Substitutions in a nanobody against a putative kinase

The target, a putative kinase from Actinomycetes: MTRLLITRGLPASGKTTFARTLQPHVVRVNRDDLRRMLHGRRLYTDRAEAEVSLAQRAAVDALLGRGVSVIVDDTNLRDDAVRRWAATAARHGAGFEVHDFTDVPLEECIRRDAGRDEDDRVGADGIRRMHALYLAGPADGPGV

The starting nanobody, numbered sequentially like the target: EVQLVESGGGLVQAGGSLRLSCVASGITLSKEAIAWYRQPPGNERDWVATIFQKHKIYADSVKGRFTVSRDNAKNTLYLQMNSLEPEDTATYYCWDIEHNIWGQGTLVTVSS

The two are predicted to dock like this:
Amino acid sequence: MTRLLITRGLPASGKTTFARTLQPHVVRVNRDDLRRMLHGRRLYTDRAEAEVSLAQRAAVDALLGRGVSVIVDDTNLRDDAVRRWAATAARHGAGFEVHDFTDVPLEECIRRDAGRDEDDRVGADGIRRMHALYLAGPADGPGV
Amino acid sequence: EVQLVESGGGLVQAGGSLRLSCVASGITLSKEAIAWYRQPPGNERDWVATIFQKHKIYADSVKGRFTVSRDNAKNTLYLQMNSLEPEDTATYYCWDIEHNIWGQGTLVTVSS
């Protein structure tokens, strides 16, 4: 049965390590690789991110449509991202699985990220912002 | 030095069960992504299952029949194989992707 898998978690939480054990049997689609491929570097402008999202959706849809299992190796921290991927899997009659790495502690993600190659590094401030935005409860409020 | 040693292979009749072990040294298995692969005679290695932290995933051909688990105190990974079929005949390997280290393999033969 064709499967769509997604990872969910902070940068450096172990998502890519997990996804690599499935390759080449499960095809990996990753936004950072698309950013570098499409634009030569990670730009993060609204236009560039829209182009990355377009390419990502097109690749996933085409692969699933051919019966190829796919893992979307991204943070997927927004709730609408999970719902959108579930809907994509349903359109293709594919199984849907979420591999959730959000239980990896924030400080561990920051430590692991600091040890990554410069081109892969997100940086402590970026990781803290993602945690505050998506994983801290609304009652905690945004971090300073 | 990182080493992985598989054991527990042997001859078993179709419908039978077998448990393979992968004992690690030089690494802590609970911190690693480890996969089981198998190589049927005359064929390429094929993915069987992956365990990383709490996450487990199986190839469709073995899902529901095979279970991967880990004993952290023994630094050992297990593959429990139930309802074995002749097409499960292969040499089974464990693989640590981060260190790119393979075990030597253990042969499983399933007879009809």

All structures and binding outcomes here are computed predictions; none comes from an experiment.

Mutant 1. What does T50L+H55R+Y58D do to the binder's CDR2? Thr50 lies against target Phe18 and hydrogen-bonds to Thr21. His55 touches target Phe18 and Phe101 and hydrogen-bonds to His99 and the Asp100 backbone. Tyr58's backbone binds target Arg3. Prediction: Computed binding goes down, and no reliable pose emerges. Leucine cannot make threonine's hydrogen bond, which may contribute, but any of the substitutions could be responsible.

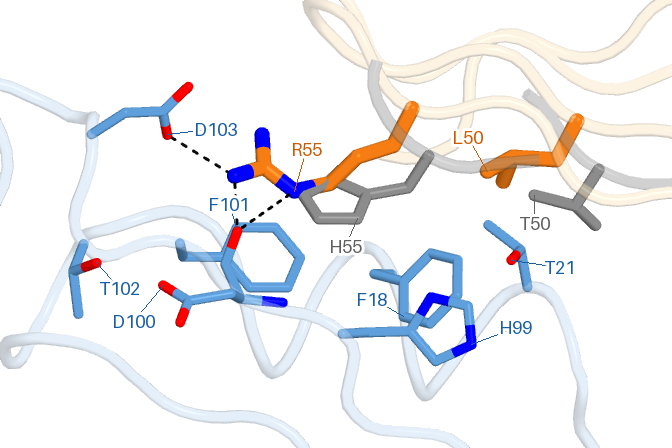
H55R and T50L near target Phe18, Thr21 and His99, with old side chains gray, new ones orange and target residues blue. Here and below, any dashes link polar atoms that lie close in one sampled model; the text counts only contacts that most of the models share.

Mutant 2. How does the starting design take A33L+F52Y+K54Y? Ala33 in CDR1 touches target Thr17. In CDR2, Phe52 rests on target Gly14, Thr17, Phe18 and Phe101, while Lys54 forms a salt bridge with Asp103. Prediction: The modelled interface deteriorates, leaving the placement uncertain. Crowding at 33 and the missing charge at 54 are both plausible causes.

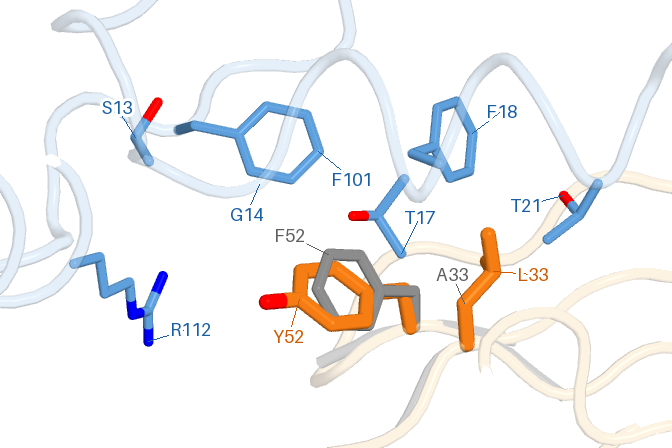
F52Y and A33L, overlaid on the earlier design's pose, near target Gly14, Thr17, Phe18 and Phe101.

Mutant 3. What follows from T50K+Y58L+A59V? The binder's Thr50 sits on the target helix at Phe18 and Thr21, Tyr58 binds target Arg3 through its backbone, and Ala59 just grazes that arginine. Prediction: Down goes computed binding, with no dependable pose. A long, charged lysine may fit poorly where a compact threonine meets the helix, though its effect is not isolated.

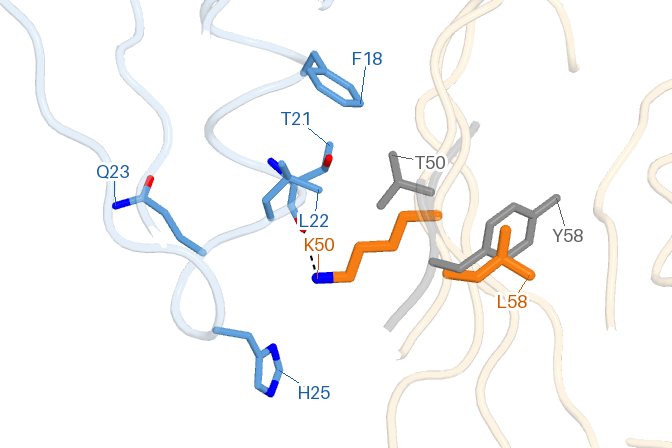
T50K and Y58L, with target Phe18, Thr21, Leu22 and His25.

Mutant 4. Where does Q53Y+H55S lead? In CDR2, Gln53 only brushes target Ser13, Phe101, Val104 and Arg112, whereas His55 lies against Phe18 and the stretch from His99 to Phe101. Prediction: The modelled interface deteriorates and cannot be placed with confidence. Serine offers less surface than histidine, but without a pose the cause stays open. The starting design remains the running best.

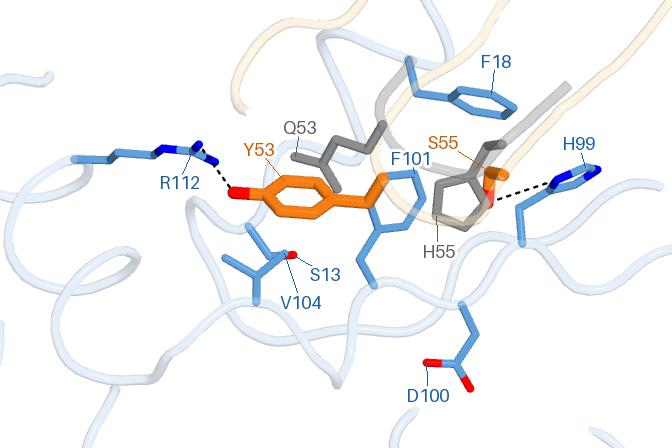
H55S and Q53Y, with target Phe18, His99, Phe101 and Arg112.

Mutant 5. What about A33L+T50Y+F52M? All three binder residues face the same target helix: Ala33 at Thr17, Thr50 at Phe18 and Thr21, and Phe52 at Thr17 and Phe18, as well as the loop residues Gly14 and Phe101. Prediction: Computed binding goes down, and no convincing arrangement is found. Enlarging two small side chains may push the helix away, and methionine also lacks the flat ring at 52.

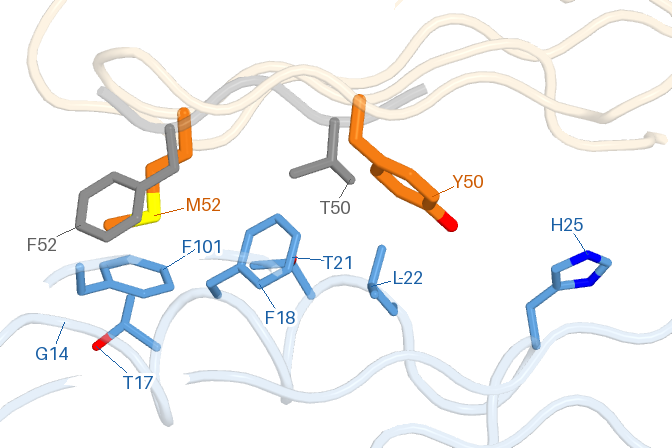
F52M and T50Y, with target Gly14, Phe18, Thr21 and Phe101.

Mutant 6. What happens with Q53Y+K56I+I97Y? The binder's Gln53 skims target residues including Arg112, and Lys56 skims target His99. Ile97, in CDR3, lies on target Arg20 and Thr21. Prediction: The modelled interface improves greatly, and this mutant becomes the running best. Tyr97 reaches target Thr17 as well as Arg20 and Thr21, and the binder's Trp95 now settles on Thr21. Tyr53 and Ile56 make only glancing contact. Broader aromatic cover of the helix is a likely reason, although the three substitutions share the credit.

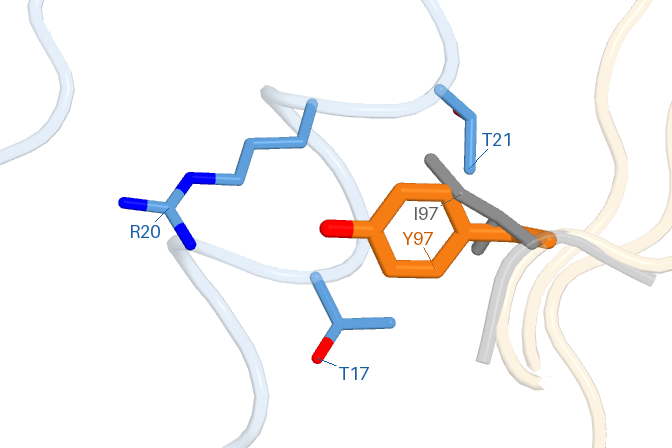
I97Y beside target Thr17, Arg20 and Thr21.

Mutant 7. How do two new charges, A33K+Y53D, play out? In the running best, Ala33 lightly touches target Thr17 and Thr21, and Tyr53 lightly touches target Arg112. Prediction: Computed binding goes down sharply, and the pose becomes unreliable. Lysine may be too long for the space beside the helix. Aspartate might pair with Arg112, but could also be repelled by target Asp103.

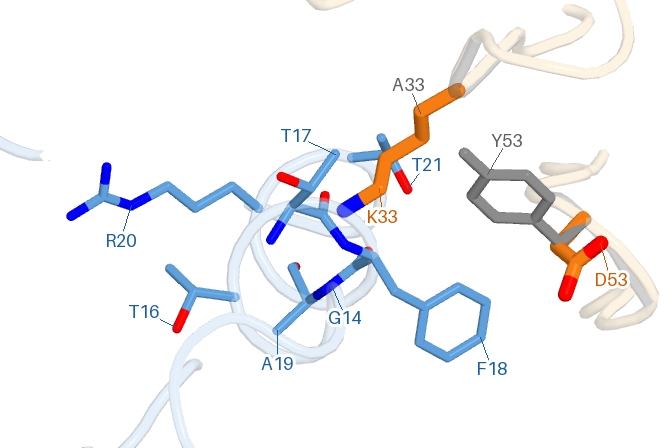
A33K and Y53D, superimposed on the earlier design's pose, with target Thr17, Phe18 and Thr21.

Mutant 8. What comes of F52Y+H55S+Y97H? The binder's Phe52 covers target Gly14, Thr17, Phe18 and Phe101; His55 covers target Phe18 and His99 through Phe101; Tyr97 covers target Thr17, Arg20 and Thr21. Prediction: The modelled interface deteriorates. Tyr52 keeps all four partners. Ser55 keeps target Phe18 and hydrogen-bonds to His99, while the binder's Tyr53 gains target Phe101 and a hydrogen bond to Asp103. His97, however, loses target Thr17, and this reduced cover of the helix may outweigh the gains.

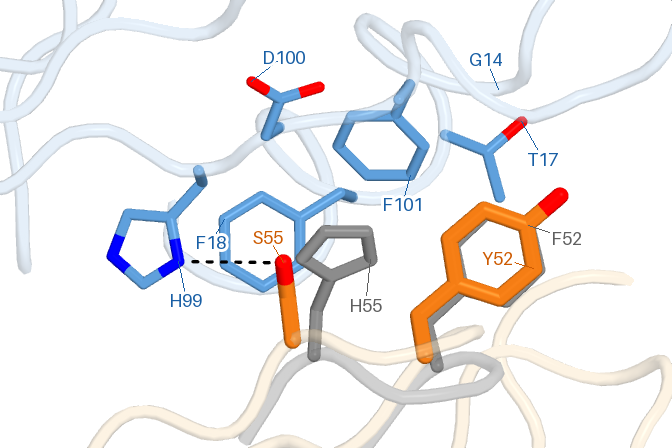
F52Y and H55S, with target Thr17, Phe18, His99 and Phe101.

Mutant 9. What is the effect of A33L+T50Y+I56Y? The binder's Ala33 grazes target Thr17 and Thr21, and Ile56 grazes target His99. Thr50 nestles among target Phe18, Thr21 and Leu22, hydrogen-bonding to Thr21. Prediction: There is a large drop in computed binding, with no trustworthy pose. As in mutant 5, positions 33 and 50 grow together, suggesting that at least one has little room to spare.

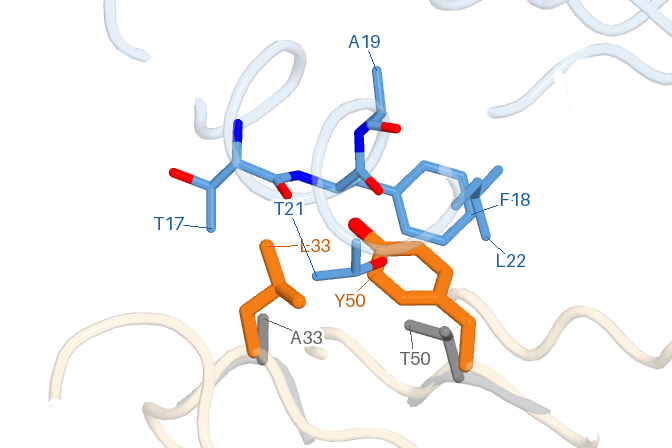
T50Y and A33L, laid over the earlier design's pose, near target Thr17, Phe18, Thr21 and Leu22.

Mutant 10. How does CDR3 respond to W95F+Y97F? The binder's Trp95 rests on target Thr21, and Tyr97 spans target Thr17, Arg20 and Thr21. Prediction: Computed binding goes down. Phe95 makes no lasting contact and Phe97 keeps only target Thr21, although the binder's Tyr53 gains a hydrogen bond to target Arg112. Aromatic character alone seems insufficient: tryptophan's size, tyrosine's hydroxyl or both may be needed to reach across the helix.

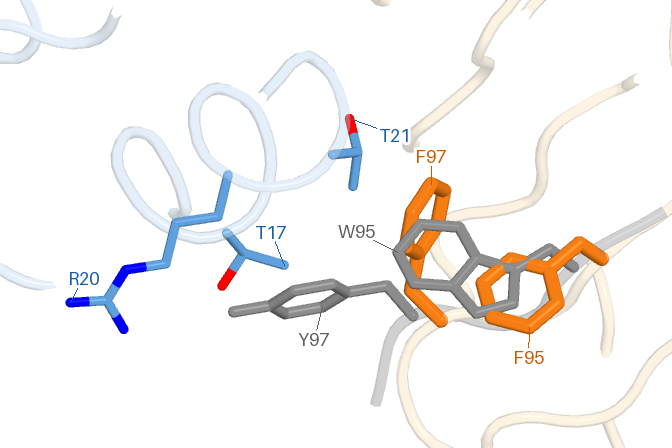
Y97F and W95F beside target Thr17, Arg20 and Thr21.

Mutant 11. What does K54I+Y58W bring? In CDR2, Lys54 pairs its charge with target Asp103, and Tyr58 hydrogen-bonds through its backbone to target Arg3. Prediction: The modelled interface deteriorates severely. Ile54 hardly reaches Asp103, Trp58 preserves the backbone bond, and the binder's Tyr53 picks up a hydrogen bond to target Arg112. The lost salt bridge is the likeliest cause, since isoleucine offers a carboxylate no polar partner, though tryptophan may contribute.

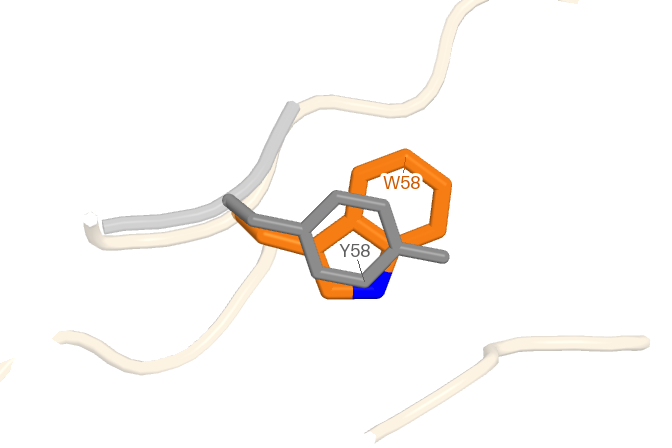
Y58W, with no target residue near enough to be drawn.

Mutant 12. And Y53F+A59V+Y97K? The binder's Tyr53 and Ala59 lie at the fringe, brushing target Arg112 and Arg3 respectively, while Tyr97 sits on target Thr17, Arg20 and Thr21. Prediction: Computed binding goes down. Phe53 and Val59 remain marginal. Lys97 keeps target Arg20 and Thr21 but lets go of Thr17, as histidine and phenylalanine did. Bringing a positive charge next to Arg20 may add to the cost.

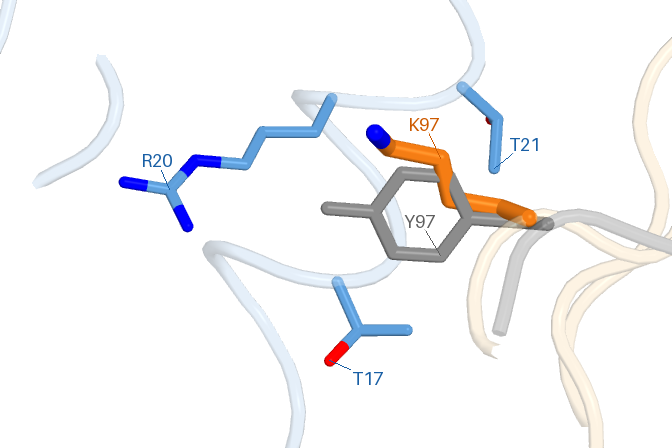
Y97K beside target Thr17, Arg20 and Thr21.

Mutant 13. What results from I34M+I57A? Ile34 in CDR1 has no lasting contact with the target. Ile57 in CDR2 touches target Arg3 and Leu5 on a strand, and Phe18 and Leu22 on the helix. Prediction: The modelled interface improves, giving a new running best. Ala57 keeps only target Leu22, Met34 stays out of contact, and the binder's His55 regains its hydrogen bond to target His99. The contacts do not fully explain this. Alanine may let CDR2 settle more comfortably, or methionine may act from within the nanobody.

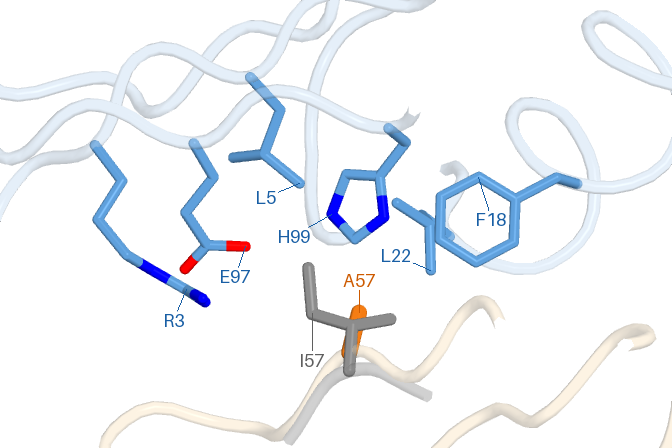
I57A, with target Arg3, Leu5, Phe18 and Leu22.

Mutant 14. How does the new running best handle T50S+I56L+Y97P? Its Thr50 touches target Phe18, Thr21 and Leu22, Ile56 skims target Phe18 and His99, and Tyr97 covers target Thr17, Arg20 and Thr21. Prediction: Computed binding goes down steeply. Ser50 keeps the hydrogen bond to target Thr21 but loses the packing, suggesting that threonine's methyl group matters. Leu56 stays peripheral. Pro97 gives up target Thr17 while adding a backbone bond to Arg20. New contacts from binder Ala33 to target Thr17, and from binder Tyr37 to the target's Thr21 and Gln23 backbone, apparently cannot compensate.

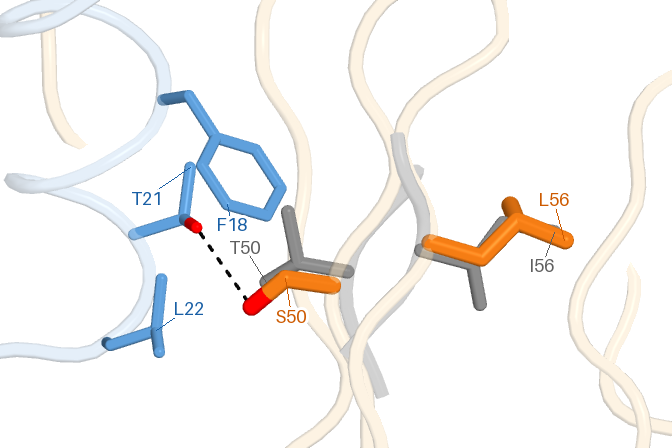
T50S and I56L, with target Phe18, Thr21 and Leu22.

Mutant 15. What should we expect from F52Y+H55S+H99S? The binder's Phe52 lies on target Gly14, Thr17, Phe18 and Phe101. His55 touches target Phe18 and Phe101 and hydrogen-bonds to target His99 and the Asp100 backbone. The binder's own His99, in CDR3, has no steady partner on the target. Prediction: Computed binding goes up, and these substitutions join the running best. Tyr52 retains its partners, Ser55 keeps target Phe18 and the bond to His99, and Ser99 stays out of contact. The binder's Tyr53 now meets target Phe101 and hydrogen-bonds to Asp103, perhaps using room freed at 55. Mutant 8 shows the same rearrangement, which points to Y97H as its liability, although the backgrounds differ.

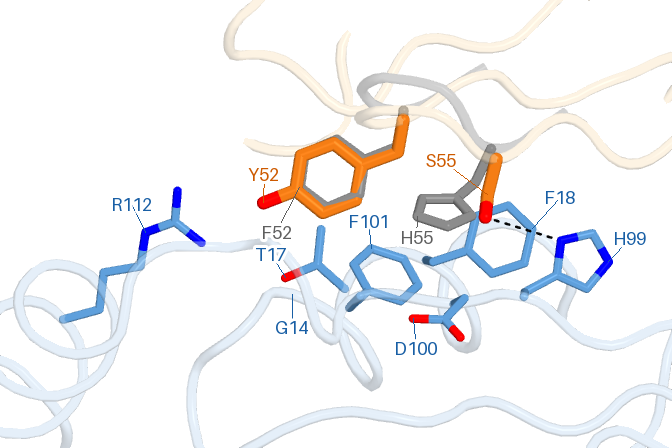
F52Y and H55S, with target Gly14, Phe18, His99 and Phe101.

Mutant 16. What does Y52H+I56L+Y58D do? The binder's Tyr52 contacts target Gly14, Thr17, Phe18 and Phe101, Ile56 brushes target Phe18 and His99, and Tyr58's backbone binds target Arg3. Prediction: The modelled interface deteriorates. All three new residues keep those contacts, and binder Lys54 and Ser55 gain packing against target Asp103 and Phe101 respectively. Yet the binder's Tyr53 loses its hold on Asp103. A smaller ring at 52 may shift its neighbor, though the substitutions cannot be separated.

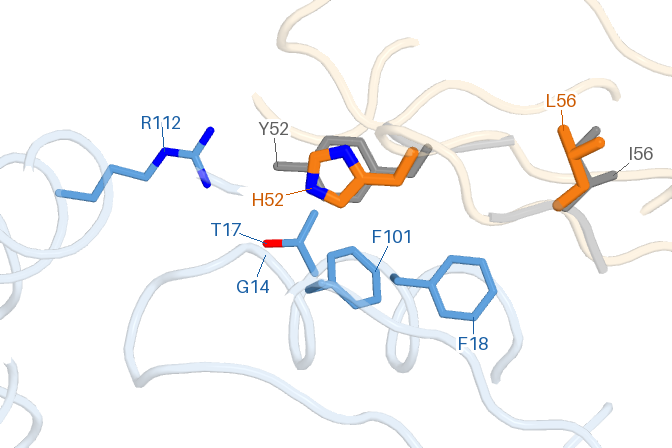
Y52H and I56L, with target Gly14, Thr17, Phe18 and Phe101.

The best design overall is mutant 15, carrying I34M+F52Y+Q53Y+H55S+K56I+I57A+I97Y+H99S. Its interface is modelled with confidence, and its computed binding is far above that of the start.

Its sequence: EVQLVESGGGLVQAGGSLRLSCVASGITLSKEAMAWYRQPPGNERDWVATIYYKSIAYADSVKGRFTVSRDNAKNTLYLQMNSLEPEDTATYYCWDYESNIWGQGTLVTVSS

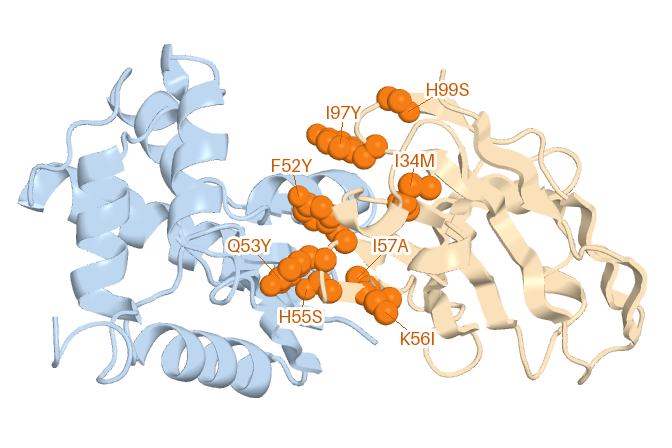
The whole final complex, with the target pale blue, the binder pale orange and side chains that differ from the start as orange spheres.

What does this target want from a binder? Above all, the predictions favor close cover of its helix from Thr17 to Leu22. On the binder, that means threonine at 50 for both packing and a hydrogen bond, phenylalanine or tyrosine at 52, tryptophan at 95 and tyrosine at 97, with framework Trp47 against target Leu22 and His25. Beside the helix, they favor binder Tyr53 and a positive Lys54 facing target Asp103, a hydrogen-bonding side chain at 55 for target His99, and a small residue at 57. Serine at 55 is favored only in context, since mutant 4 loses its pose with the same Tyr53 and Ser55. At the edge, the binder's Tyr58 backbone and Asp60 hold target Arg3, and binder Lys63 pairs with target Glu97.

The predictions argue against larger side chains at binder positions 33 and 50, trimming Thr50 to serine, removing the charge at 54, and replacing Tyr97 with residues that miss target Thr17. Every mutant changes several positions at once, so these preferences are inferences from combinations.